Designing a minibinder against GreA

The target is the transcription elongation factor GreA from the Patescibacteria group: MDDNTHYLSKESLEDLKKEQETLRNTSIPEIAKRIDEAKQQGDLSENAEYHQAREDMAWAQGRVQELEQIINNAKIIVKQNTGTVSVGSTIQVEVNNKVKQYTIVGPQEINPAKGLISNESPLGEAFIGRTAGDVVEVKTPSGPTKYKIIEVK

The starting design is a minibinder of 65 residues: DDAAAILEEQIEAVAIEIFGYRLKIRDASNSPDVSRRNRRRLARYIRVLKRLLFMYRGLLRKRAQ

The binder lays two helices against the target. The first runs along the target's loop residues Pro112, Ala113, Ser121 and Pro141. The second reaches from the target's Glu120 to a helical surface where Ile31 and Trp59 lie among charged residues such as Glu19 and Asp56. All structures here are modelled, and every statement about binding is a prediction drawn from those models, with nothing measured.

We begin with K24A, in the binder's first helix, where Lys24 forms a salt bridge with the target's Glu125. Predicted binding stays about the same. Alanine makes no steady contact, and the binder's Arg44 also loses its hydrogen bond to the backbone of the target's Gln108. Perhaps water competes well for these partners, so the pairings are worth little. We keep the starting design.

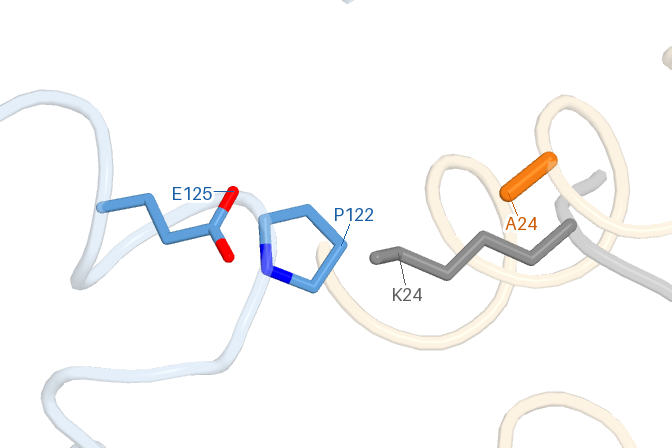
K24A near the target's Pro122 and Glu125, with the old side chain in gray, the new one in orange and target residues in blue. Here and below, any dashes link polar atoms that lie close in one sampled model; the discussion ignores those that don't recur across predictions.

The next trial combines V14L, R41V and R57D. The binder's Val14 rests on the target's Pro112, while its Arg41 and Arg57 form salt bridges with the target's Glu120 and Asp56, respectively. The result is a large predicted loss, and the model cannot place the binder reliably. Removing both arginines and setting an acid opposite Asp56 could well be costly, but we cannot separate the three changes.

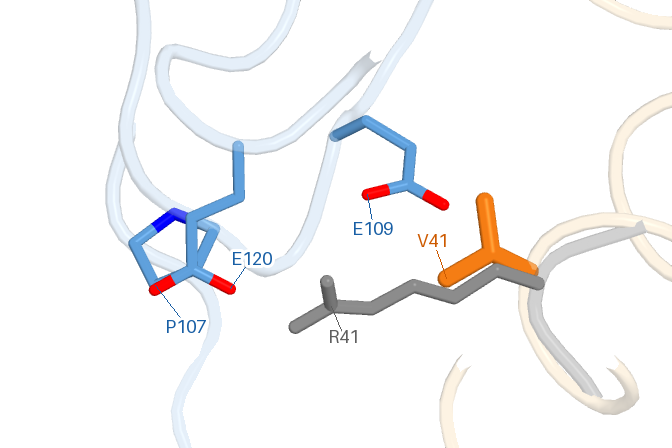
R41V, with the variant laid onto the earlier design's pose, near the target's Pro107, Glu109 and Glu120.

Now take Y45T in the second helix, where the binder's Tyr45 only grazes the target's Ser118 and Ser121. This is computed to be unfavorable, and the binding position becomes uncertain. Such light contacts hardly explain it. Threonine is much smaller and less suited to a helix, so the cost may lie in the binder's own structure.

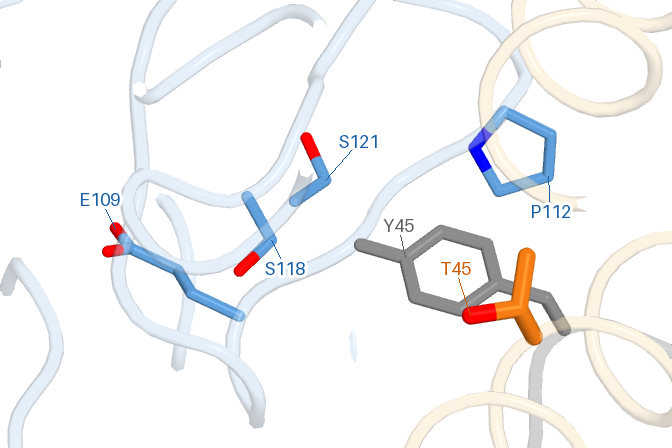
Y45T, shown with the target's Glu109, Pro112, Ser118 and Ser121.

D1N removes a negative side-chain charge at the binder's tip, where Asp1 has no lasting contact with the target. The prediction is essentially unchanged, and we keep aspartate. Asparagine finds no partner either. The bond from the binder's Arg44 to the target's Gln108 disappears again, which suggests it is marginal.

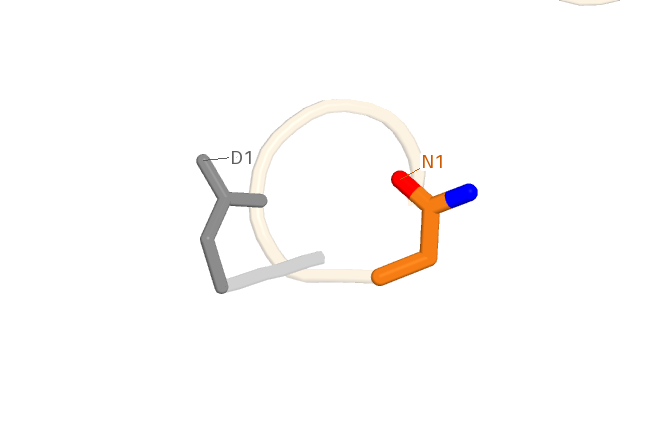
D1N, with the old binder laid onto the new pose and no target residue close enough to draw.

Y21N, R41V and F54N come together. The binder's Tyr21 lies against the target's Ser121 and Pro122, Arg41 pairs with the target's Glu120, and Phe54 covers the target's Ile31, Asp56 and Trp59. The variant is predicted to bind far worse, with no dependable placement. Small polar asparagines probably cannot cover the surfaces that the rings did, though the lost arginine may share the blame.

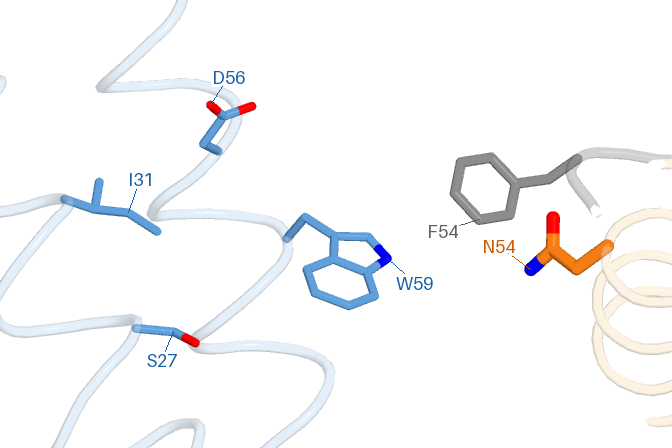
F54N, shown with the target's Ser27, Ile31, Asp56 and Trp59.

With L52V we shorten a second-helix leucine that has no steady hold on the target. The change is predicted to destabilize the complex, and the model no longer settles on a pose. Target contacts offer no explanation. Valine branches close to the backbone and favors helices less than leucine does, so it may disturb the binder's shape.

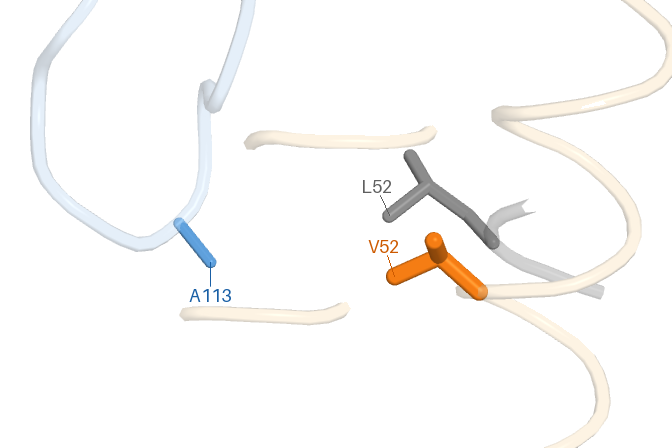
L52V, shown with the target's Ala113.

Next come F19I, R44K and Y45F. The binder's Phe19 sits against the target's Lys139, Thr140 and Pro141. Its Arg44 donates a hydrogen bond to the Gln108 backbone, and its Tyr45 brushes Ser118 and Ser121. Together the changes are computed to be strongly unfavorable, leaving no trustworthy pose. Each keeps the broad character of its residue but gives up something specific: a flat ring, a guanidinium group, a hydroxyl. This trial cannot tell us which matters.

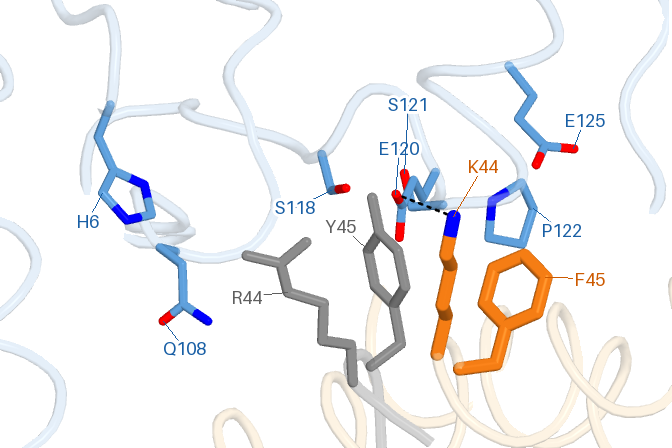
Y45F and R44K, shown with the target's His6, Gln108, Ser118, Glu120, Ser121, Pro122 and Glu125.

Y21T alters only the binder's tyrosine that lies on the target's Ser121 and Pro122. We see a large predicted loss, and the binder's placement is again unresolved. Aromatic rings pack well against proline and flat stretches of backbone, and threonine is probably too short to do so. That fits the earlier variant with asparagine here. The starting design is still the best design so far.

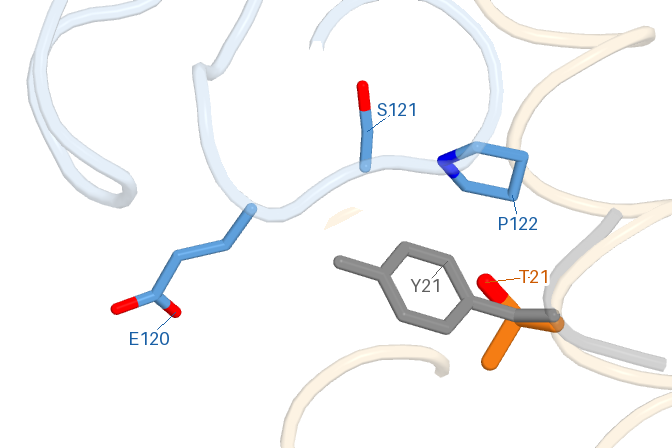
Y21T, shown with the target's Glu120, Ser121 and Pro122.

V14I adds one carbon to the binder's valine resting on the target's Pro112. This brings a large predicted gain. The binder shifts, and Ile14 now meets the target's Ala113. The binder's Ala13 and Glu17 settle onto Pro112, with Glu17 also reaching the target's Ile117. In exchange, Glu17 leaves the target's Leu123 and Tyr21 leaves Pro122. The likely benefit is a better seating of the whole helix against this loop. We carry Ile14 forward in the new best design so far.

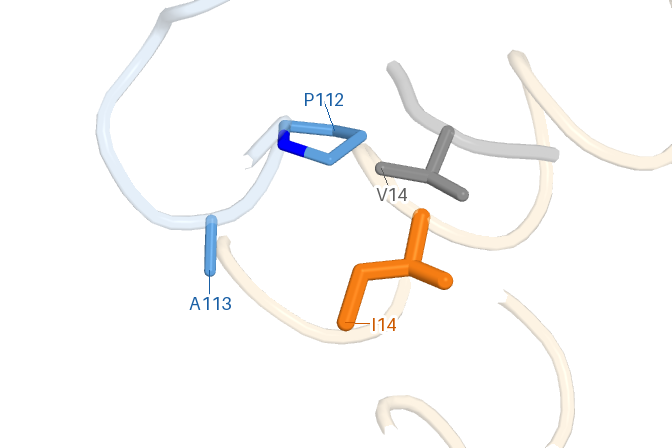
V14I, shown with the target's Pro112 and Ala113.

One position along, A15S adds a hydroxyl to a binder residue that just skims the target's Pro141. The change is computed to be neutral. Serine skims the same proline, and the binder's Ile14 picks up contact with the target's Pro112. The hydroxyl apparently has little to do at this edge, and alanine stays.

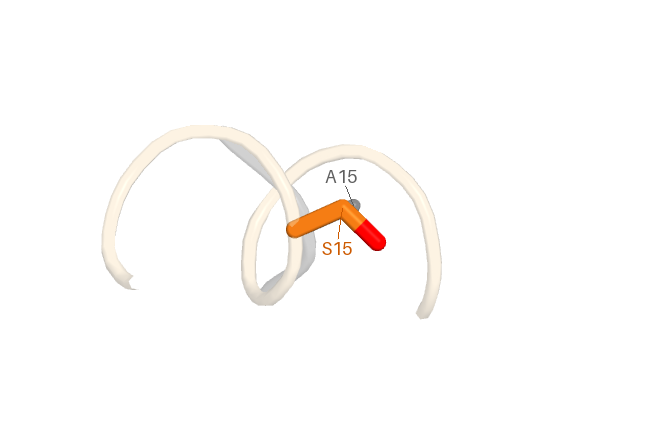
A15S, with no target residue near enough to draw.

I14Q puts a longer, polar side chain where the binder's Ile14 meets the target's Ala113. It is predicted to destabilize the complex severely. Glutamine makes no steady contact, and the binder moves. Its Ala13 and Glu17 come off the target's Pro112, and its Glu9 loses a salt bridge with the target's Lys98. Other polar contacts form, including the binder's Glu12 with the target's Lys100, but seemingly cannot replace the close fit against the loop.

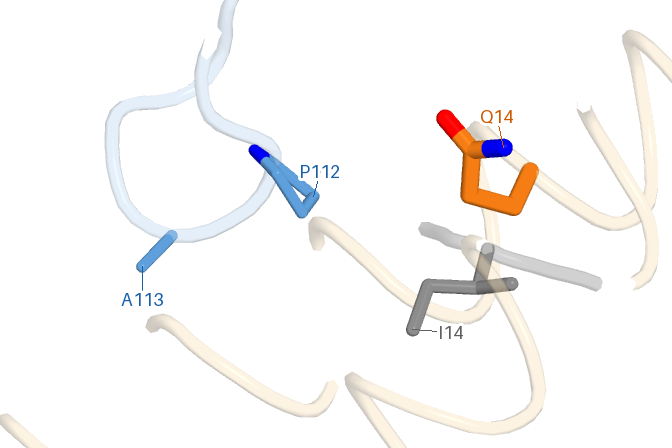
I14Q, shown with the target's Pro112 and Ala113.

Now we try Y45F alone. In the best design so far, the binder's Tyr45 lies against the target's Pro107 and Glu120 and hydrogen-bonds to Glu120. The variant is predicted to bind worse. Phenylalanine keeps Pro107 but loses Glu120, and a regained salt bridge between the binder's Glu12 and the target's Lys100 does not compensate. In this pose, the hydroxyl seems to be what ties the ring to Glu120.

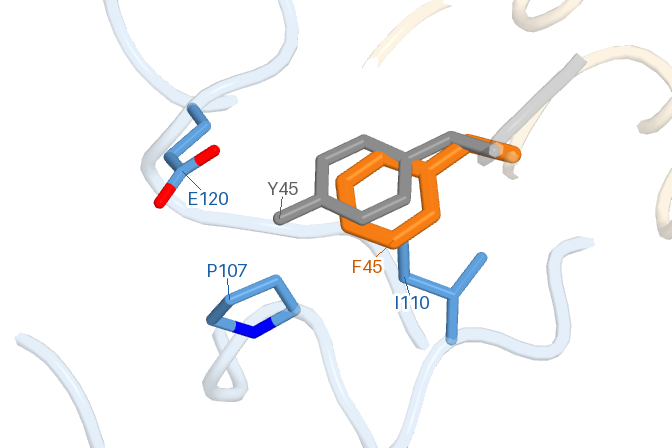
Y45F, shown with the target's Pro107, Ile110 and Glu120.

The following trial joins E12K, A28L and Y45F. The binder's Glu12 makes only glancing contact with the target's Lys100, Ala28 has no steady partner, and Tyr45 holds Pro107 and Glu120 as before. The combination is predicted to stabilize the complex, and it becomes the best design so far with all three changes.

Neither Lys12 nor Leu28 makes steady contact with the target, but the pose shifts. Phe45 lies against Glu120, and the binder's Arg44 takes over from Arg41 in pairing with that glutamate. The binder's Glu9 gains a salt bridge to Lys100, its Ile14 moves from Ala113 to Pro112, and its Leu49 leaves Pro112. Since Y45F alone gives a predicted loss, one or both of its companions must matter, perhaps by favoring a pose that no longer needs the hydroxyl.

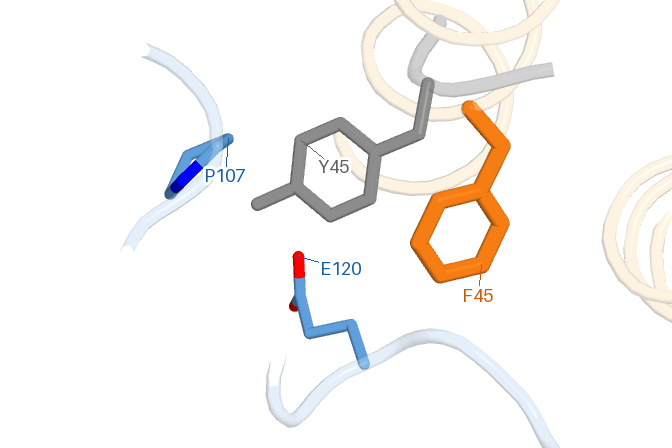
Y45F, shown with the target's Pro107 and Glu120.

I14D places a short acid where the binder's Ile14 now rests on the target's Pro112. Predicted binding holds about level. Aspartate accepts a hydrogen bond from the backbone of the target's Ala113, which may offset the lost packing. So a polar residue can serve here, perhaps because this one engages the loop where glutamine does not, although the two are tested in different backgrounds. Isoleucine stays.

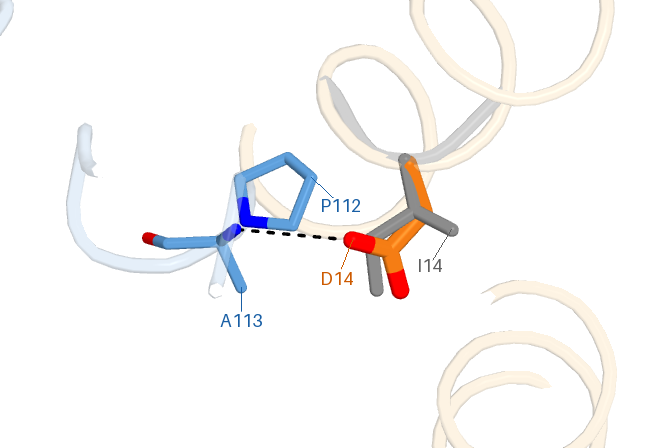
I14D, shown with the target's Pro112 and Ala113.

K50L swaps charge for a hydrophobic side chain where the binder's Lys50 lightly touches the target's Trp59. There is no clear predicted gain or loss. Leucine touches the tryptophan just as lightly, probably too far away to bury much of it, and we keep lysine.

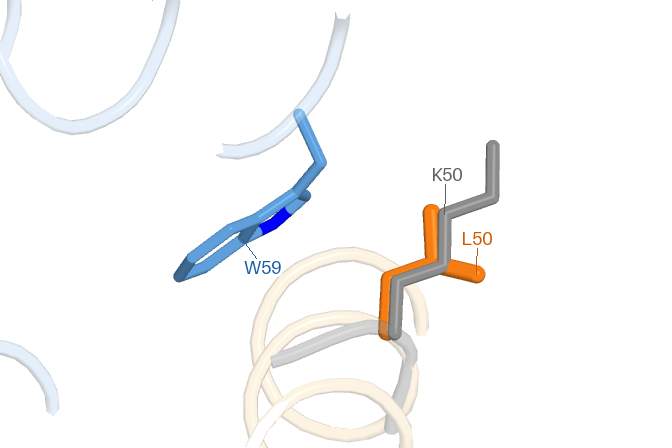
K50L, shown with the target's Trp59.

A15G removes the methyl group with which the binder grazes the target's Pro141. The computed effect is negligible. Glycine stays at the same fringe of the interface, so the methyl seems to contribute little, in line with the serine result. We retain alanine.

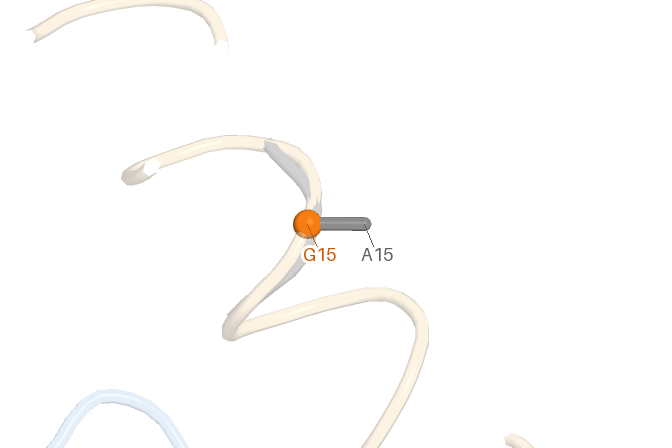
A15G, with no target residue near enough to draw.

The best design overall carries E12K, V14I, A28L and Y45F. It has a confidently modelled interface and is predicted to bind far better than the start: DDAAAILEEQIKAIAIEIFGYRLKIRDLSNSPDVSRRNRRRLARFIRVLKRLLFMYRGLLRKRAQ

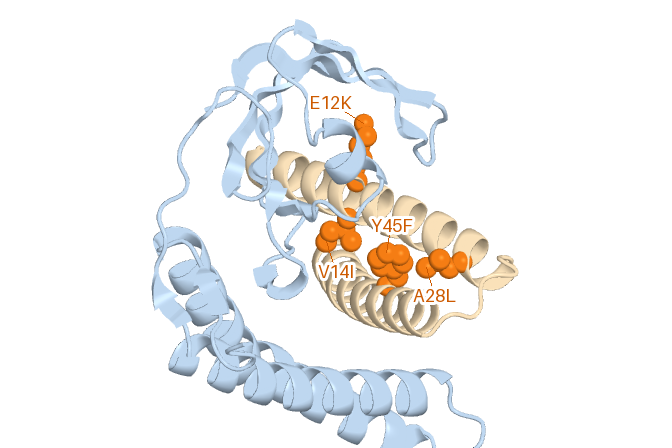
The final complex, with the target in pale blue, the binder in pale orange and side chains that differ from the start as orange spheres.

What does this target want? Above all, the predictions favor a first helix seated closely against its Pro112 and Ala113. Binder residues Ala13, Ile14, Glu17 and Leu52 gather on that proline. At position 14, isoleucine is favored over valine, aspartate is tolerated in the later design with a backbone hydrogen bond, and glutamine is best avoided.

The predictions also favor large rings at binder positions 21 and 45, against the target's Ser121 and Glu120, and disfavor threonine at either. Phenylalanine at 45 is favored only alongside the changes at 12 and 28. Leucine is preferred to valine at 52. The binder's Phe19 covers the target's Lys139 to Pro141, and its Phe54 fills the patch around Ile31 and Trp59. Both look worth keeping, though each is replaced only in combination.

Around this packing, the model matches opposite charges. The binder's Arg44 faces the target's Glu120, Arg51 faces Glu19, Arg57 and Arg61 face Asp56, and Glu9 faces Lys98 and Lys100. None of these pairs is tested alone, but an acid opposite Asp56 looks risky. Binder positions 1, 15, 24 and 50 accept the changes tried with little predicted effect. The predictions favor securing the fit at the loop and the aromatic contacts before adjusting these edges.